User: The target is inosine-5'-monophosphate dehydrogenase, with this sequence: MTVRSILDTKGHQIMSVEPSAKLSAAVKLLGERKIGAVLVMDQGRIEGILSERDVVRVLGERGAGALDEPVSAVMTRKVVSCRESDTVSGIMEMMTTGKFRHLPVVEDGKVVGLISIGDIVKWRVQEYELEQEALRDYIKTA

The starting minibinder is: SNLPDFFSPEMIARKLDLARQVARQYPNIETLTDDDMVKILKMVAEFFGLKDKDFAYNHLNAVLDILLYVYENEPYLQ

Computed backbone of the complex, before any changes:
Amino acid sequence: MTVRSILDTKGHQIMSVEPSAKLSAAVKLLGERKIGAVLVMDQGRIEGILSERDVVRVLGERGAGALDEPVSAVMTRKVVSCRESDTVSGIMEMMTTGKFRHLPVVEDGKVVGLISIGDIVKWRVQEYELEQEALRDYIKTA
Amino acid sequence: SNLPDFFSPEMIARKLDLARQVARQYPNIETLTDDDMVKILKMVAEFFGLKDKDFAYNHLNAVLDILLYVYENEPYLQ
């Protein structure tokens, strides 16, 4: 199982905002699209990433007034990327060890998707649930 | 004008509360295994009363992301 397989299933759509966008607009995008992070991009370059962790941190430190600040004032600037050929096991290890939960997928210098820890766990749990569903149906009929 | 319900102040507070509960059971971020993450998914689904798997995964992703904040800023919970 590779990152490519996950992107083929979840889609290659990339949600991004410009650095000058208000935090409130980015949070609205996260909620409406039901995603855990957005990329902060300027002219095709990744300037940062904004996740729910950043939102919680900033609201805890600055209060609701922070929602009027630009995303560039709040975002995580150090962004690690991955490739479509990376294995799911390798990504899980990177996320756990590196203390990040979202990775942009970059191929040939272009962003082609975004992978989250939730995407990884979803795939693993879906395989596990297929096994449990078979066992549950057996037990229920016994 | 209005924030989505997923990011309402109440929902953020509930996710943070659950992240604190997770931090108490799983006090070391570096030792979280795939099996631990599956167990945390069950905690999330039970805590929020979720039957929709996509909502459970979205809440799980948020809780795991917030957990990093808890480890860094509330180490006394560990």
């Amino acid at each position: 199982m590779t990152v490519r397989s996950i992107l083929d299933t979840k889609g290659h759509q990339i949600m991004s905002v410009e650095p000058s966008a208000k935090l409130s607009a980015a949070v609205k995008l996260l909620g409406e699209r039901k995603i855990g992070a957005v990329l902060v991009m300027d002219q095709g370059r990744i300037e940062g990433i904004l996740s729910e962790r950043d939102v919680v941190r900033v609201l805890g430190e600055r209060g609701a007034g922070a929602l009027d600040e630009p995303v560039s004032a709040v975002m995580t600037r150090k962004v690690v990327s991955c490739r479509e050929s990376d294995t799911v096991s390798g990504i899980m290890e990177m996320m756990t060890t590196g203390k990040f939960r979202h990775l942009p997928v970059v191929e040939d210098g272009k962003v082609v998707g975004l992978i989250s820890i939730g995407d990884i766990v979803k795939w693993r749990v879906q395989e596990y649930e297929l096994e449990q569903e078979a066992l549950r149906d057996y037990i229920k009929t016994a | 004008s209005n924030l989505p319900d997923f990011f309402s102040p109440e929902m953020i507070a509930r996710k943070l509360d659950l992240a604190r509960q997770v931090a108490r059971q799983y006090p070391n971020i570096e030792t979280l295994t795939d099996d631990d993450m599956v167990k945390i998914l069950k905690m999330v689904a039970e805590f929020f009363g979720l039957k929709d798997k996509d909502f459970a995964y979205n809440h799980l992703n948020a809780v795991l992301d917030i957990l990093l904040y808890v480890y860094e800023n509330e180490p006394y919970l560990q």

Where does it sit?

Reply: It lies across a mostly helical surface. Its N-terminal loop rests near target V27 and G31, and helix 2 meets target V121, R124 and V125. Helix 3 runs from target E129 past H102 to R53 and V56. Every structure and outcome here is computed, with no measurement behind it. Each design is compared with the parent, the best sequence up to that point.

User: Binder L60, in helix 3, rests against target V121. What does L60Y do?

Reply: The calculation strongly disfavors it. No reliable pose emerges, perhaps because the larger, more polar tyrosine fits this hydrophobic contact poorly.

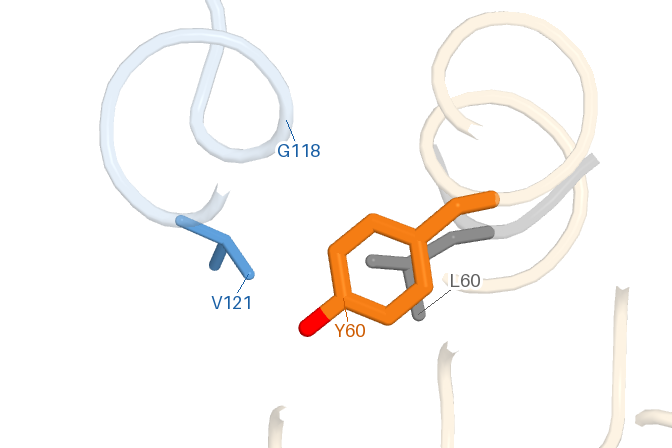
L60Y beside target G118 and V121, with the old side chain gray, the new one orange and target residues blue. These views use one predicted model apiece and draw its polar contacts as dashes; the text goes by what most predictions agree on, which may be fewer bonds.

User: On the same helix, D65 hydrogen-bonds to target S51 and the backbone of E52 and R53, forms a salt bridge with R53, and touches R101 and H102. What about D65Y?

Reply: This design is heavily disfavored and cannot be placed with confidence. A bulky neutral ring probably cannot reproduce the carboxylate's polar network.

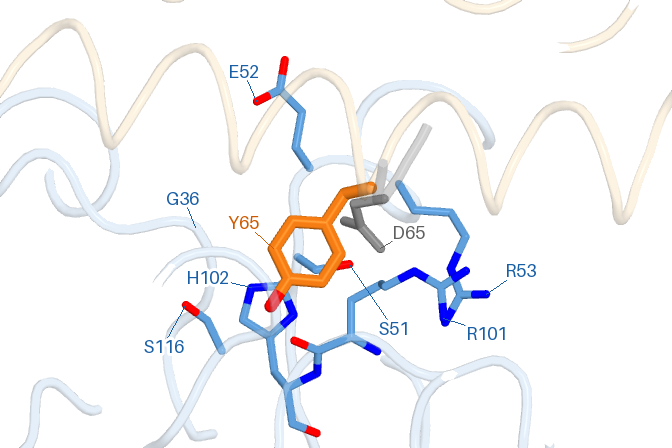
D65Y laid onto the parent's pose, near target S51, E52, R53, R101 and H102.

User: F7, in the binder's N-terminal loop, contacts target V27, L30, G31 and E52. How does F7I fare?

Reply: It is disfavored by a wide margin, and its pose is uncertain. Isoleucine is still hydrophobic, but it branches near the backbone and may lack the reach this patch needs.

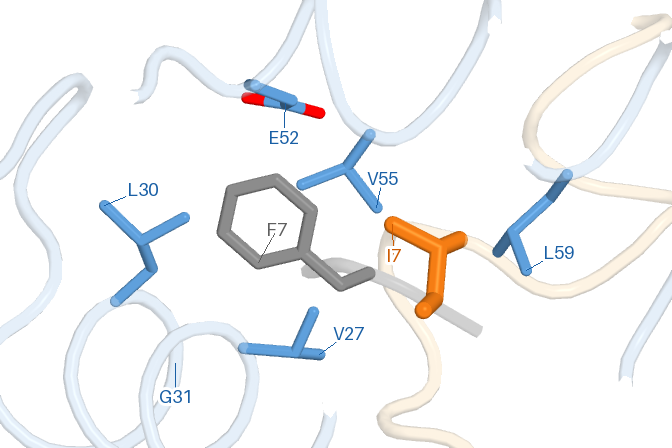
F7I among target V27, L30, G31 and E52.

User: K53, in binder helix 3, makes a salt bridge with target E129. And K53E?

Reply: The calculation strongly disfavors the mutation and finds no dependable arrangement. Reversing the charge likely turns attraction to E129 into repulsion.

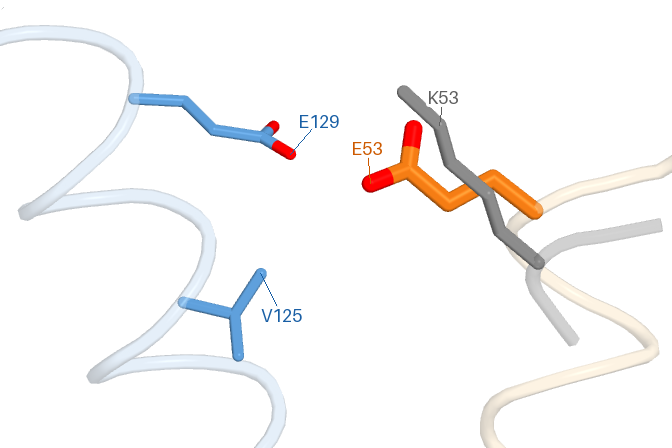
K53E near target V125 and E129.

User: One turn along, Y57 lies against target K122 and V125. What happens with Y57W?

Reply: It is sharply disfavored. There is no trustworthy pose to inspect, but the broader indole may fit badly against the target helix.

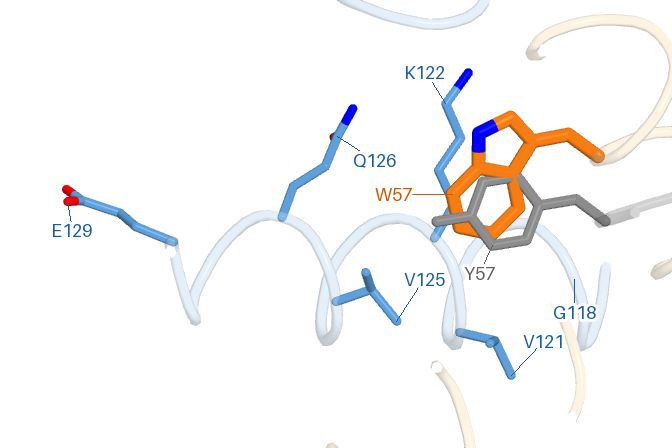
Y57W facing target V121, K122 and V125.

User: Binder L3, in the N-terminal loop, touches target V27. What about L3N?

Reply: This one is favored and becomes the parent. N3 only grazes target K34, while binder M37 loses its contact with target M92, and binder Y57 with target V125. These contacts do not explain the gain.

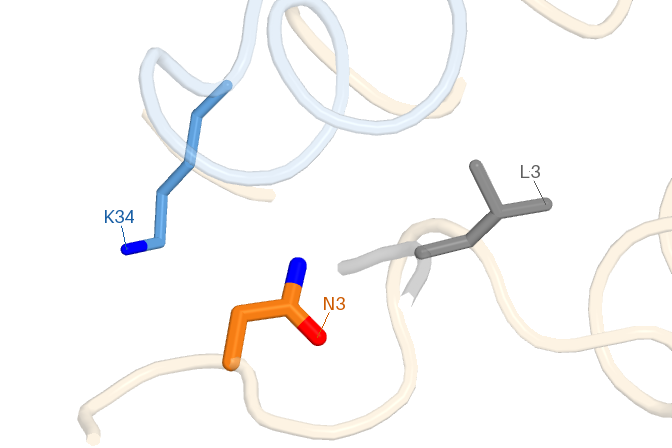
L3N near target K34, with the old binder laid onto the new pose.

User: K15, in binder helix 1, forms a salt bridge with target E52. How does K15N compare?

Reply: The calculation disfavors it. N15 hydrogen-bonds to E52, probably a weaker substitute for the charge pair. Elsewhere, binder Y57 regains target V125, and binder F6 loses target K34.

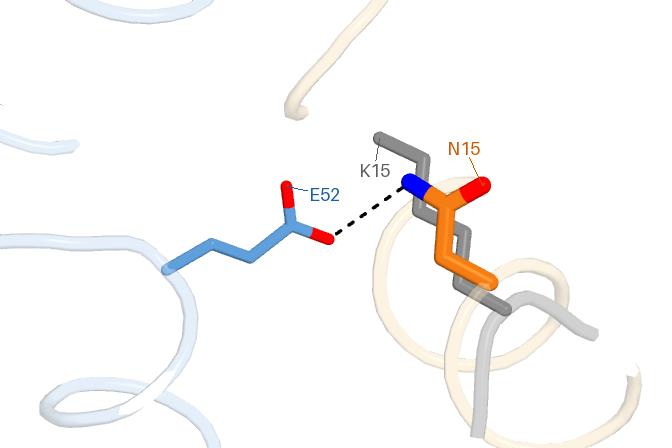
K15N opposite target E52.

User: In the parent, M37 of helix 2 sits against target V121 and R124. What does M37R do?

Reply: It is heavily disfavored, leaving no convincing pose. A positive charge is plausibly unwelcome between a valine and another arginine.

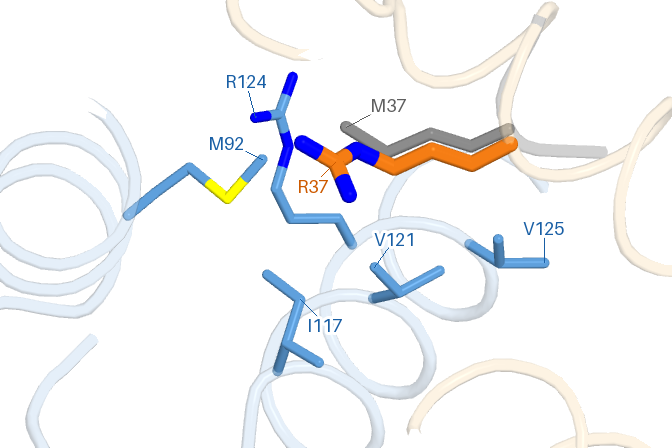
M37R laid onto the parent's pose, near target M92, I117, V121 and R124.

User: Binder F55, in helix 3, has no consistent target contact. And F55D?

Reply: The calculation is about indifferent, so the parent keeps F55. D55 just brushes target K34, and such slight involvement may be why a drastic change in chemistry is tolerated.

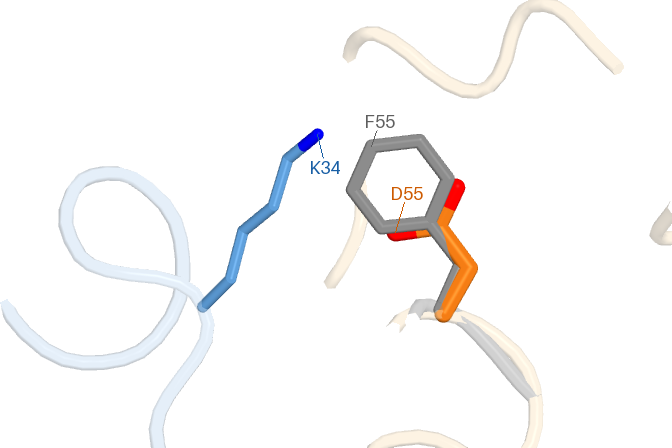
F55D beside target K34.

User: Further along that helix, E72 grazes target K99. What about E72D?

Reply: It is neither favored nor disfavored, and is not carried forward. The shorter acid keeps both the charge and the marginal contact, so presumably little changes.

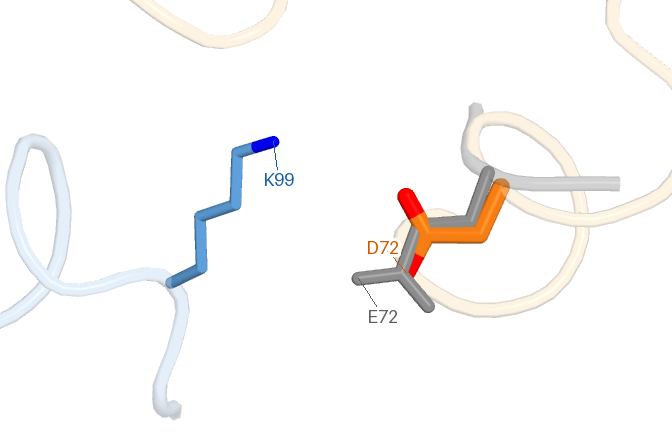
E72D beside target K99.

User: What if binder K15, with its salt bridge to target E52, takes the mutation K15Y?

Reply: That design is strongly disfavored, and its placement is unreliable. Tyrosine removes the charge, as asparagine does, and its bulk may account for the larger penalty.

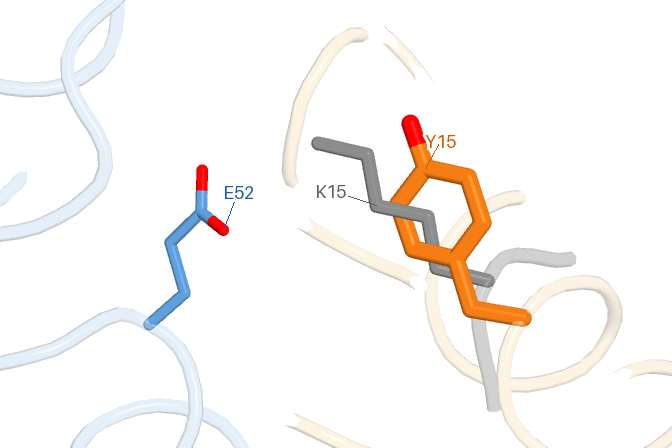
K15Y opposite target E52.

User: Binder D65 bonds to target S51, R53 and the nearby backbone. How does D65E fare?

Reply: It is disfavored. E65 hydrogen-bonds to target S51 and H102 but loses the backbone bonds and the R53 salt bridge. Among other shifts, binder E72 now pairs with R53. The extra methylene seems to push the carboxylate out of position.

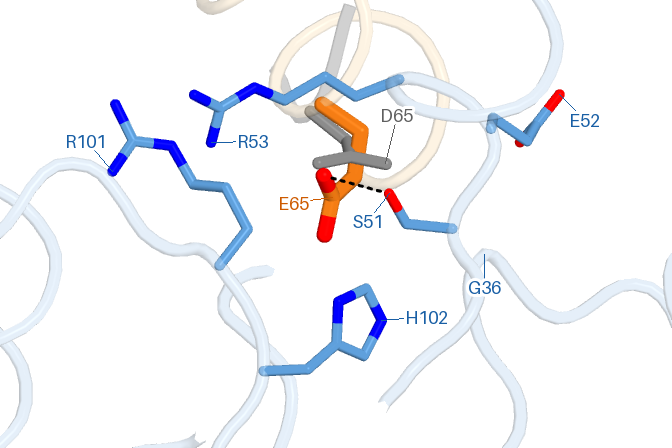
D65E among target S51, E52, R53, R101 and H102.

User: D34, in binder helix 2, has a salt bridge to target R124 and touches Y128. What does D34I do?

Reply: The calculation favors it, and it joins L3N in the parent. I34 nestles against target M92, T96 and R124, while binder D35 takes over the salt bridge. Binder E30 leaves target T96 to pair with K99, which binder I29 also touches. The gain may come from adding hydrophobic contact while a neighboring acid satisfies the arginine.

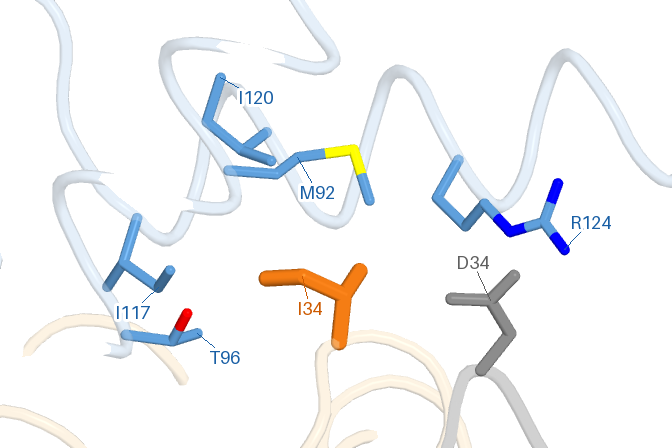
D34I near target M92, T96 and R124, with the old binder laid onto the new pose.

User: Binder loop residue P4 touches target K28 and G31 in the starting design, but nothing consistently in this parent. What about P4D?

Reply: The result is roughly level, and proline stays. D4 makes only glancing contact with target K34, suggesting that this position now contributes little.

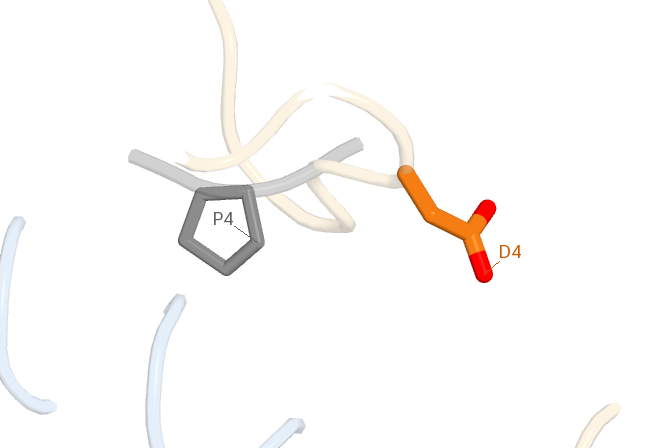
P4D with the old binder laid onto the new pose and no target residue close enough to draw.

User: Binder F7 now contacts target V27, L30, E52 and V55. How does F7M compare?

Reply: It is favored and enters the parent. M7 lies against target V27, L30, G31 and E52, and binder F6 gains contact with G31. Long, flexible and unbranched, methionine may follow this surface better than either a rigid ring or isoleucine.

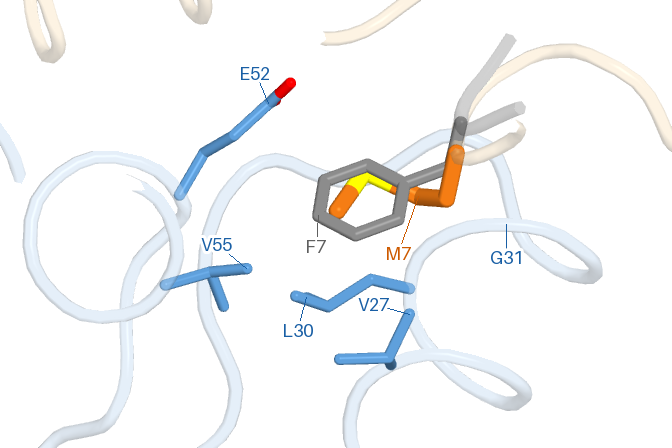
F7M among target V27, L30, G31, E52 and V55.

User: Binder D65 still holds its network with target S51, E52 and R53. What happens with D65G?

Reply: The calculation disfavors it. G65 scarcely reaches target R53 and R101, and the polar bonds are gone, which likely explains the loss. Glycine adds no bulk, possibly why it costs less than tyrosine does in an earlier parent.

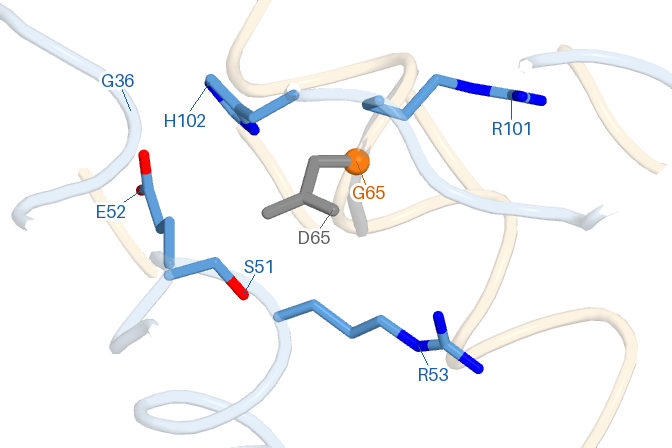
D65G near target S51, E52, R53, R101 and H102.

User: Which design comes out best overall?

Reply: The one combining L3N, F7M and D34I, which is strongly favored over the start and has a confidently predicted interface: SNNPDFMSPEMIARKLDLARQVARQYPNIETLTIDDMVKILKMVAEFFGLKDKDFAYNHLNAVLDILLYVYENEPYLQ

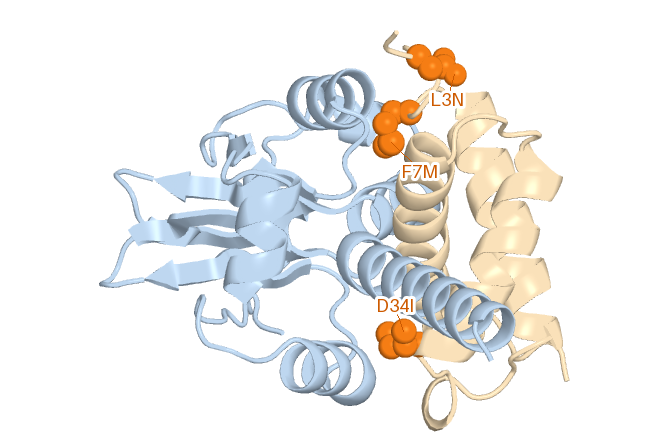
The final complex, with the target pale blue, the binder pale orange and the side chains from L3N, F7M and D34I as orange spheres.

User: What does this target want from a binder?

Reply: The predictions favor a precisely placed aspartate at binder position 65, bonding to target S51, R53 and the adjacent backbone. Nearby, binder N61 hydrogen-bonds to target H102 and S116, while binder L64, I66, L68 and Y69 supply packing, though no mutation probes these.

They also favor well-fitted hydrophobic side chains: methionine at 7 against target V27 and L30, isoleucine at 34 against M92, methionine at 37 and leucine at 60 against V121, and tyrosine at 57 along K122. Lysines at binder 15 and 53 complement target E52 and E129. Asparagine is preferred to leucine at 3 for unclear reasons, and positions 4, 55 and 72 tolerate aspartate.

The changes to avoid, by these predictions, are replacing binder D65, removing either lysine's positive charge, putting arginine at 37 or isoleucine at 7, and enlarging the side chains at 57 or 60.